Student: The target is ribosome-associated translation inhibitor RaiA from Candidatus Chromulinivorax destructor: MIIALISYVLFNKGYFMHIKITYRAMDHSATIEKYVRAEVATFEQLFKREEGKPSVEVILQGHTKENHFTVEFVVKSGAYSASARVEGKDVFATIHDATHNITQQIIKQKGKMLDKEHHRPKMQ

The starting minibinder is: MSREEIFEMVMEVVVELLEEAGDNDVSLEVELGGESMEAEREEGESFEDLVRKARRKLRRLFRKVSDENLNGAARITAEIREN

The two are predicted to dock like this:
């Protein structure tokens, strides 16, 4: 009985970003894996090398009796932390909704960090 | 990154996955630079022996991969099965 299938992807472009994808109560799918990687790539550009090594954990869980999926993303770097848990009947749409949520969280955090790093002196 | 630094980073993930499998059956696959290797726990094989086997196979894989192709993505997959 398969307990879990776990896939890491390591990028060597001057730093490593890795993606851990865990499939639970559902079959592994190369199509789903490719889609997750494409979606993660859309927000990868939000991370700068000097902000720490980013990691992405994705948990895909099937609910066969209920004919739906749960998708959870946990994204961490030295500068940012975001998580999202989304349910839906279409695994691709559900993954997209989760990555959209993550992207908005990271953009919000980047705005706050930029304000702190480029703090304008208070005018007296 | 040097060839050896890339090798050790991949091995860190391999060890982490094999640790996560515990005493369960596990099949490991590494794909890099158009090459692949597989390692599976054999009956009675200790964690240390499995890690040593995976390291040997990964070293063999790295000898097949050119320096140019080592800059691509590495994919490391573990299938963990209840025994």
């Amino acid at each position: 009985m398969i307990i879990a299938l776990i896939s890491y992807v390591l990028f060597n472009k001057g730093y490593f970003m890795h993606i851990k994808i865990t499939y639970r109560a559902m079959d592994h799918s190369a199509t789903i894996e490719k889609y997750v990687r494409a979606e993660v790539a859309t927000f990868e550009q939000l991370f700068k090398r000097e902000e720490g090594k980013p990691s992405v954990e994705v948990i895909l869980q099937g609910h066969t009796k209920e004919n739906h999926f749960t998708v959870e993303f946990v994204v961490k770097s030295g500068a940012y932390s975001a998580s999202a848990r989304v349910e839906g009947k279409d695994v691709f749409a559900t993954i997209h909704d989760a990555t959209h949520n993550i992207t908005q969280q990271i953009i919000k955090q980047k705005g706050k960090m930029l304000d702190k790093e480029h703090h304008r002196p208070k005018m007296q | 990154m040097s060839r050896e630094e890339i090798f050790e980073m991949v091995m860190e993930v391999v060890v982490e996955l094999l640790e996560e499998a515990g005493d369960n059956d596990v099949s490991l696959e590494v794909e890099l630079g158009g090459e692949s290797m597989e390692a599976e726990r054999e009956e009675g094989e200790s964690f240390e022996d499995l890690v040593r086997k995976a390291r040997r196979k990964l070293r063999r894989l790295f000898r097949k991969v050119s320096d140019e192709n080592l800059n691509g993505a590495a994919r490391i997959t573990a299938e963990i099965r209840e025994n």

Tutor: All structures here are computed, and each outcome comes from comparing predicted interface scores rather than from measurement.

Student: What does Glu20Arg do in the binder's first helix?

Tutor: It ranks lower than the starting design, which remains the parent. Glu20 packs against the target's Ile6 and forms a salt bridge with its Lys20. Arginine gives no reliable pose, perhaps because it replaces that attraction with repulsion.

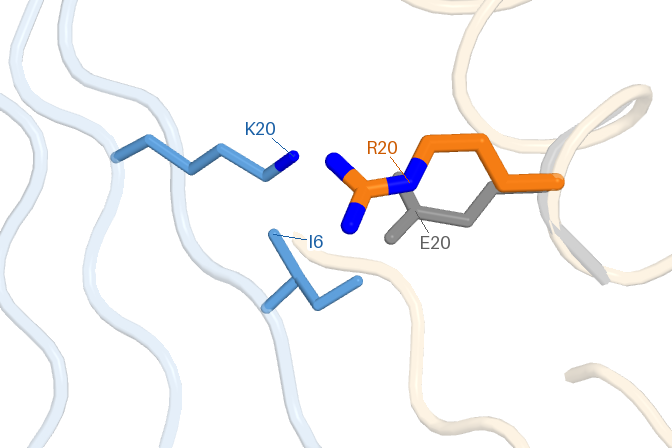
Glu20Arg overlaid on the parent's pose, with the old side chain gray, the new one orange, and target residues Ile6 and Lys20 blue. In every panel, a dashed line is a polar contact in that particular model; the discussion ignores those that don't recur across predictions.

Student: And Glu79Tyr, in the binder's third strand?

Tutor: It is predicted to bind far better and becomes the parent. Glutamate packs only on the target's Ile2, while tyrosine also covers Ala4 and hydrogen-bonds to His28. A ring with a polar tip probably suits this mix of nonpolar and polar neighbors. The pose also shifts, moving binder Val13 from the target's Tyr8 and Leu10 to its Val9 and His18.

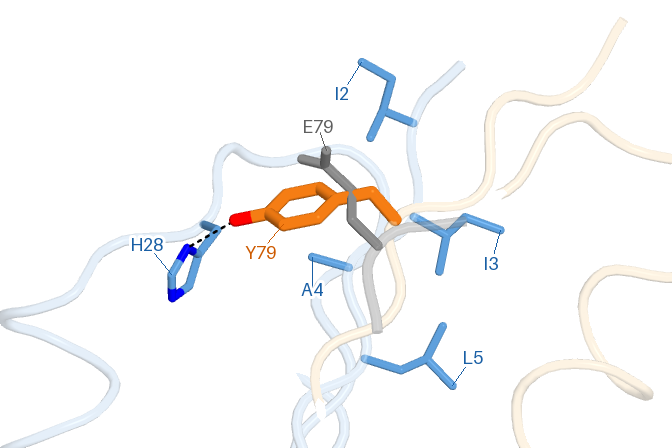
Glu79Tyr with target residues Ile2, Ala4 and His28.

Student: What about Val13Phe, in the first helix?

Tutor: This candidate is inferior by the score, so valine stays. The ring keeps the target's His18 but trades Val9 for Tyr8 and Leu10. The pose moves, and binder Ile6 and Leu32 leave the target's Phe11, which may outweigh the new packing.

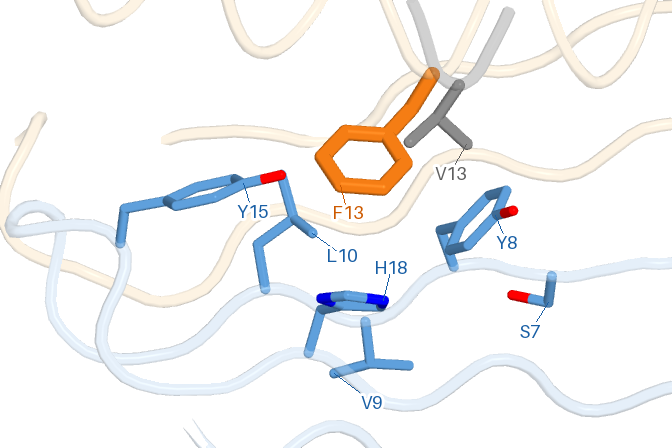
Val13Phe with target residues Tyr8, Val9, Leu10 and His18.

Student: How does Arg75Glu fare, in the third strand?

Tutor: It ranks far lower and is dropped. Arg75 packs on the target's Ile6 and Tyr8, hydrogen-bonds to Tyr8 and forms a salt bridge with Glu33. Glutamate pairs with the target's Arg37 instead and retains only the Tyr8 packing. Apparently a replacement salt bridge cannot make up for the longer side chain's other contacts.

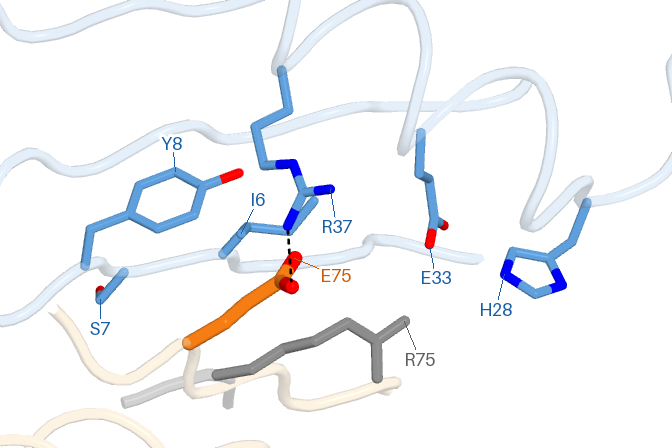
Arg75Glu with target residues Ile6, Tyr8, Glu33 and Arg37.

Student: What happens with Glu16Leu, Ala74Arg and Tyr79Leu together?

Tutor: Predicted binding is far worse, and the parent stands. In the parent, helical Glu16 only grazes the target's His18, Ala74 pairs with the Val9 backbone, and Tyr79 contacts Ile2, Ala4 and His28. The candidate has no dependable pose. Losing the tyrosine is a plausible cause, but the mutations cannot be separated.

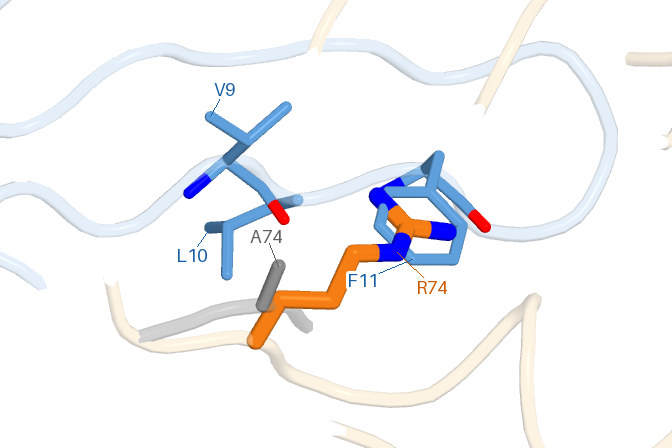
Ala74Arg overlaid on the parent's pose, with target residues Val9, Leu10 and Phe11.

Student: What does Glu20Arg do now that the parent carries Tyr79?

Tutor: It ranks lower here too and is not kept. Arginine preserves this parent's packing on the target's Leu5 but loses the salt bridge to Lys20. Binder Arg75 also loses its bonds to the target's Tyr8 and Glu33, so the cost may extend beyond the mutated site.

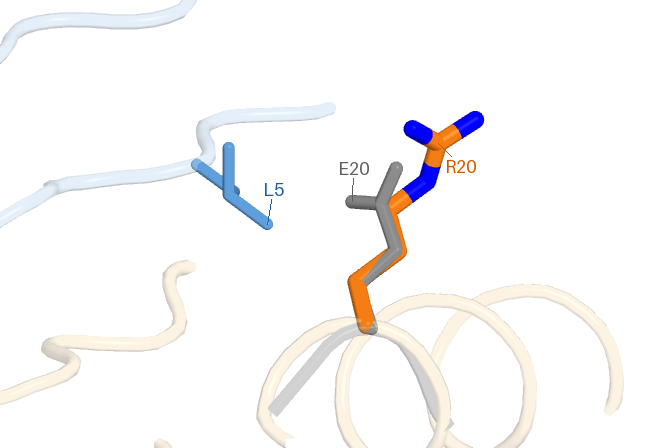
Glu20Arg beside target Leu5, with the parent overlaid on the new pose.

Student: And Glu20Ala?

Tutor: Alanine is also inferior by the score, so glutamate stays. It hardly reaches the target's Leu5 and cannot pair with Lys20. Since a neutral residue also costs something, repulsion alone is unlikely to explain the arginine results. Glutamate seems to contribute something of its own.

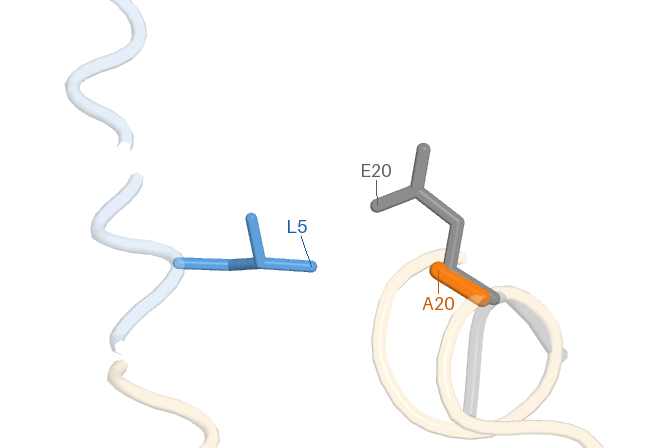
Glu20Ala beside target Leu5, with the parent overlaid on the new pose.

Student: What about combining Glu20Asn, Ile76Gln and Arg81Gln?

Tutor: That candidate ranks far lower and is discarded. The parent's Glu20 pairs with the target's Lys20, while in the strand Ile76 bonds to the Ser7 backbone and Arg81 brushes Met1 and Ile2. No convincing pose remains. Removing both the acid and a good strand-forming isoleucine could matter, though neither is isolated here.

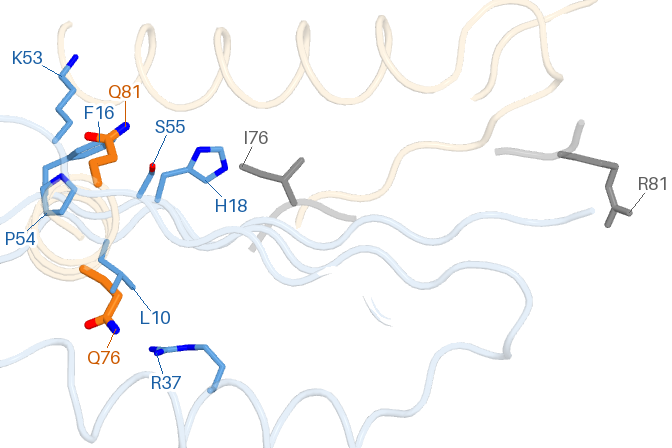
Ile76Gln and Arg81Gln overlaid on the parent's pose, with target residues including Leu10, Phe16, His18 and Arg37.

Student: How about Gly72Leu, Ala74Ile and Glu82Asp?

Tutor: They are predicted to bind worse together, and none is kept. Gly72, in the loop before the strand, bonds to the backbone of the target's Phe11, whereas leucine merely brushes Leu10. As the pose shifts, position 74 switches backbone partner from Val9 to Leu10. Asp82 retains glutamate's contacts with Met1 and Ile3. The loop may need glycine's flexibility, but the group leaves that open.

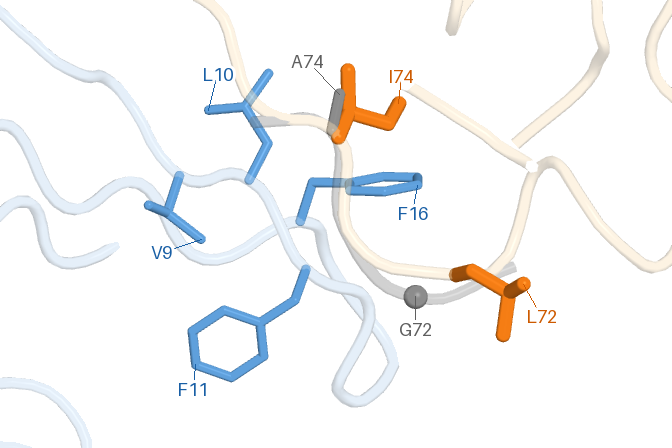
Ala74Ile and Gly72Leu with target residues Val9, Leu10, Phe11 and Phe16.

Student: What does Val13Gly do?

Tutor: It ranks below the parent, so valine stays. Packing on the target's Val9 and His18 gives way to a faint contact with Tyr8, and binder Arg75 loses its bonds to Tyr8 and Glu33. Glycine offers no side chain for packing and may also loosen the helix.

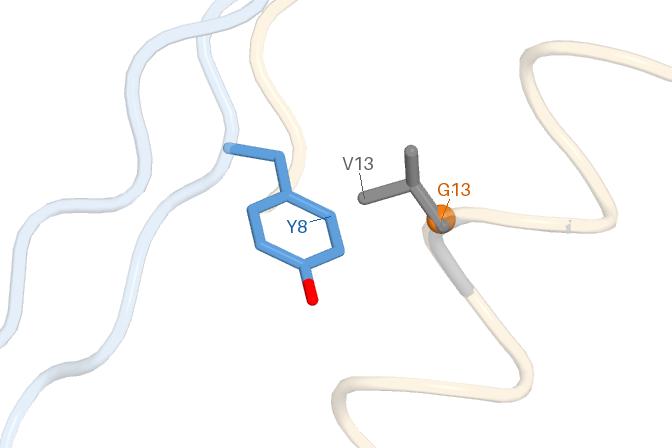
Val13Gly beside target Tyr8, with the parent overlaid on the new pose.

Student: And Met9Arg, in the same helix?

Tutor: It is superior by the score and becomes the parent. Both residues pack on the target's Phe16, as arginine's long stem can lie against a ring much like methionine. Elsewhere, binder Met1 gains the target's Phe11 and Tyr15, and Ile76 packs on Ser7. The contact at position 9 itself does not explain the gain.

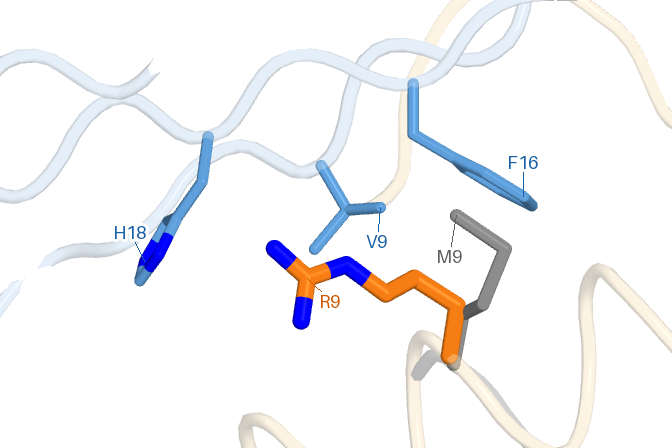
Met9Arg with target residues Val9, Phe16 and His18.

Student: How does Val13Phe fare alongside Arg9?

Tutor: It ranks lower and is set aside. Phenylalanine packs on the same target residues as valine, Val9 and His18, while binder Met1 loses the target's Tyr15 and Leu32 loses Phe11. In this setting, the extra bulk seems to disturb other contacts without finding new partners.

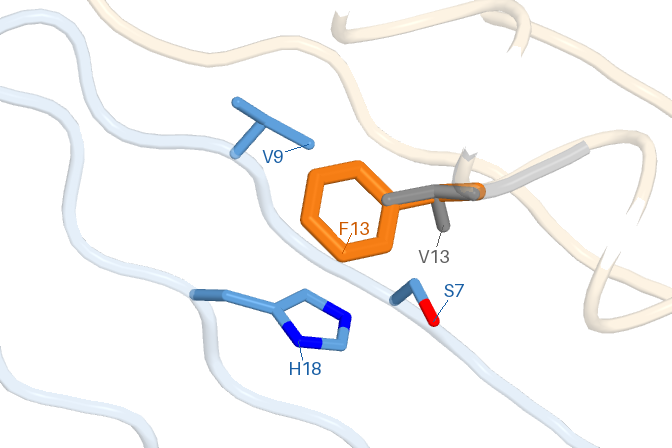
Val13Phe with target residues Ser7, Val9 and His18.

Student: What about Ile6Met, Val13Phe and Asn71Asp together?

Tutor: This candidate is predicted to bind better, and all three mutations carry forward. The pose shifts: binder position 6 moves from the target's Phe11 and Phe16 to Leu10, and position 13 leaves Val9 and His18 for Tyr8, Leu10 and Phe16. Binder Glu16 and Leu17 also engage Tyr8, while loop position 71 remains marginal, near the target's Asn12. Phenylalanine alone ranks lower, so its value appears to depend on one or both companions.

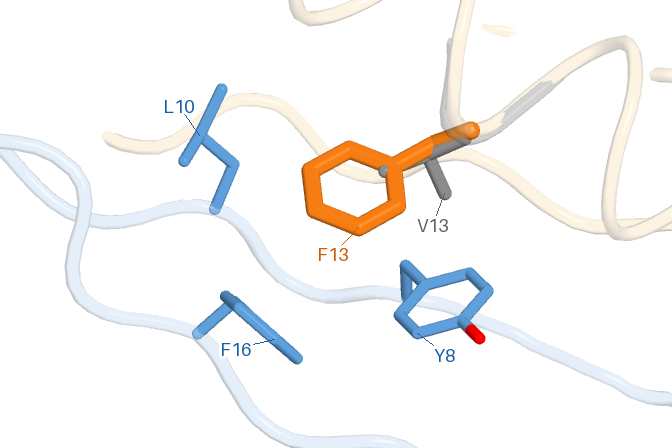
Val13Phe with target residues Tyr8, Leu10 and Phe16, the parent overlaid on the new pose.

Student: What comes of Leu17Phe, Ile80Leu and Glu82Ala?

Tutor: The combination is far inferior by the score, leaving the parent unchanged. Helical Leu17 packs on the target's Ile6, Ser7 and Tyr8. In the strand, Ile80 bonds to the Ile3 and Ala4 backbone and packs on both and on Ile6, while Glu82 bonds to the Met1 backbone. The candidate yields no trustworthy pose. Reshaping two side chains around the target's Ile6 might spoil the fit, though no single mutation can be blamed.

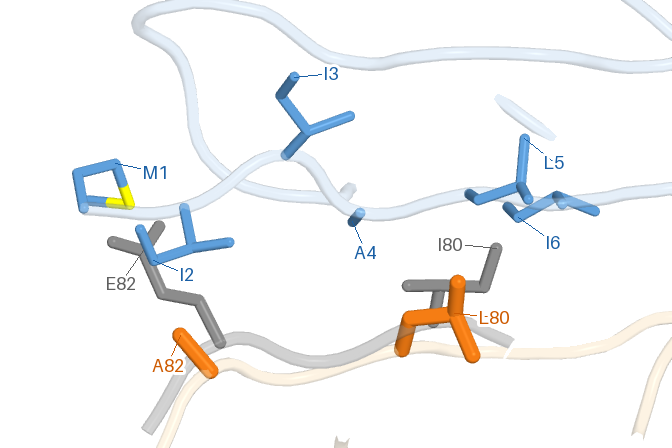
Ile80Leu and Glu82Ala with target residues Met1 through Ile6.

Student: And Ala74Gly by itself?

Tutor: It ranks far lower, so alanine stays. The backbone bond to the target's Leu10 disappears, leaving only light contact with Tyr8 and Val9. Neighboring Ala73 loses the target's Phe11, and Ile76 loses its bond to Ser7. Glycine can make the same backbone bonds in principle, so its flexibility probably frays this end of the strand.

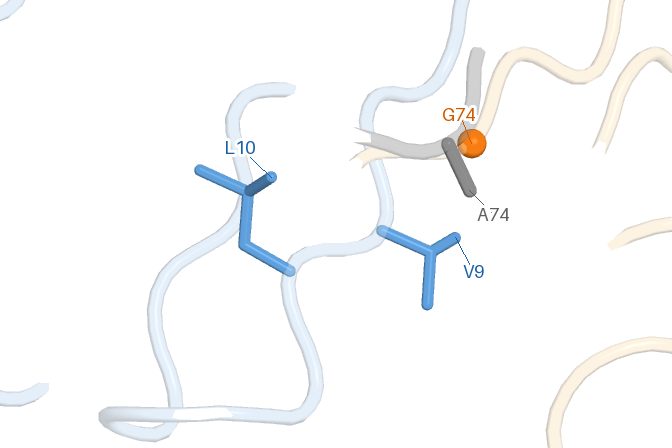
Ala74Gly with target residues Val9 and Leu10.

Student: What does Thr77Arg do, midway along that strand?

Tutor: It is predicted to bind far worse and is dropped. Threonine packs on the target's Leu5 and Ser7 and hydrogen-bonds to Ser7 and Arg37. With arginine, the model finds no reliable pose. A long, positive side chain probably fits badly where a compact hydroxyl-bearing one meets Arg37.

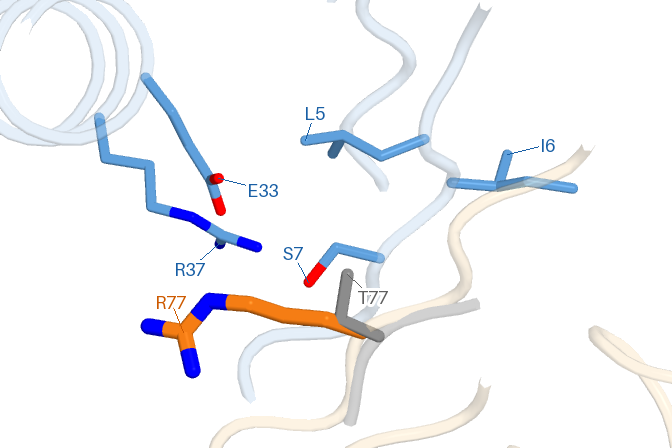
Thr77Arg overlaid on the parent's pose, with target residues Leu5, Ser7, Glu33 and Arg37.

Student: How about Tyr79Ala?

Tutor: The candidate ranks far below the parent, which keeps its tyrosine. In the current pose, the ring packs on the target's Ile2, Leu5 and Glu33, and the hydroxyl bonds to Glu33. Alanine only skims Ala4 and Leu5, and binder Ile76 and Thr77 lose contacts with Ser7. The tyrosine likely anchors the strand around it.

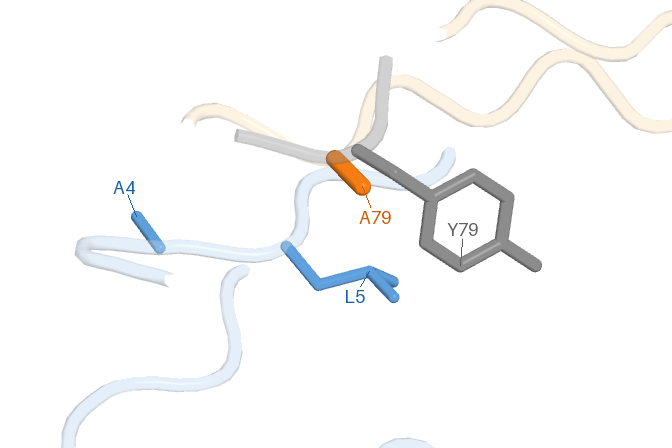
Tyr79Ala with target residues Ala4 and Leu5, the parent overlaid on the new pose.

Student: And Phe13Ile, Ala73Pro and Tyr79Ala together?

Tutor: They are far inferior by the score and are not adopted. Ile13 keeps the target's Tyr8 and Leu10 but misses Phe16, Pro73 packs on Phe11 as alanine does, and Ala79 again gives up the ring's contacts. Tyr79Ala alone causes a large drop, so it could account for this one, leaving the other mutations' effects unclear.

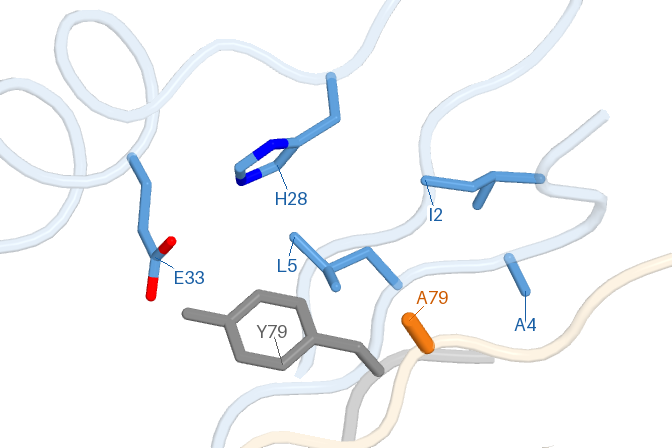
Tyr79Ala with target residues Ile2, Ala4, Leu5 and Glu33.

Student: What about Ile80Trp?

Tutor: Predicted binding is far worse, so isoleucine stays. Tryptophan keeps the target's Ile3 but loses the backbone bond to Ala4, and packs on Leu5 in place of Ala4 and Ile6. Binder Ile76 and Thr77 lose Ser7 contacts too. The large ring probably distorts the strand pairing.

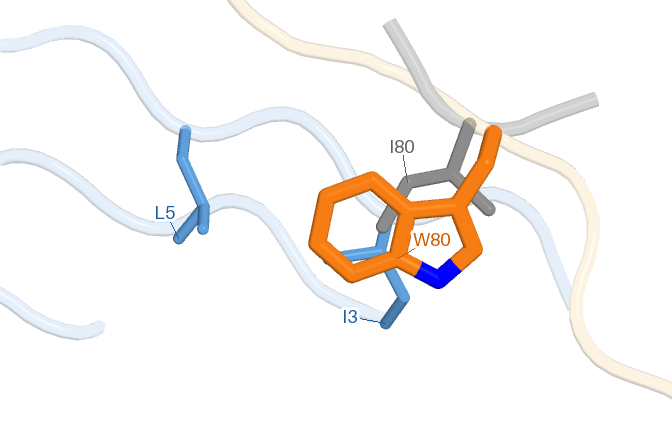
Ile80Trp with target residues Ile3 and Leu5, the parent overlaid on the new pose.

Student: Which design comes out best overall?

Tutor: The one carrying Ile6Met, Met9Arg, Val13Phe, Asn71Asp and Glu79Tyr ranks far above the start and has a confidently predicted interface. Its sequence is: MSREEMFERVMEFVVELLEEAGDNDVSLEVELGGESMEAEREEGESFEDLVRKARRKLRRLFRKVSDENLDGAARITAYIREN

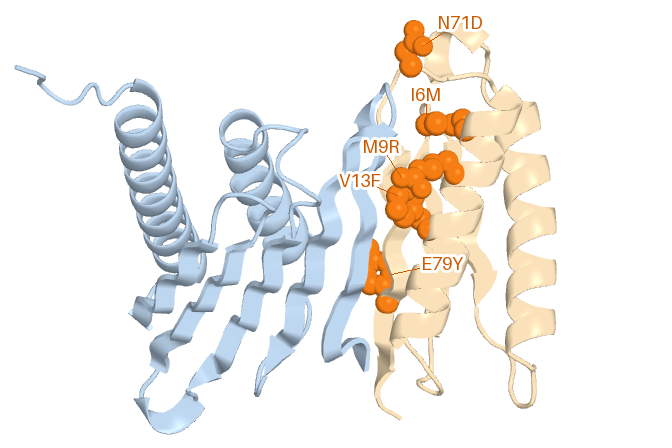
The final complex, with the target pale blue, the binder pale orange and side chains that differ from the start as orange spheres.

Student: So what does this target want from a binder?

Tutor: The predictions favor a strand, binder positions 74 to 82, that pairs backbone to backbone with the target's Met1 to Leu10. Along it they prefer alanine at 74, a compact hydrogen-bonding threonine at 77, a tyrosine at 79 reaching Ile2, Leu5 and Glu33, and a branched isoleucine at 80.

They also favor a helix covering the target's Ile6, Tyr8, Leu10 and Phe16, using Met6, the stem of Arg9, Phe13 and Leu17, although Phe13 ranks higher only in combination. Glutamate is preferred at 20 and arginine at 75, but both were tested in earlier poses. In the final one, binder Glu20 bonds to the target's His18, and Arg75 lies against the like-charged Arg37.

The changes to avoid, by these predictions, are glycine at 13 or 74, charge reversal at 20 or 75, arginine at 77, tryptophan at 80 and loss of the tyrosine at 79.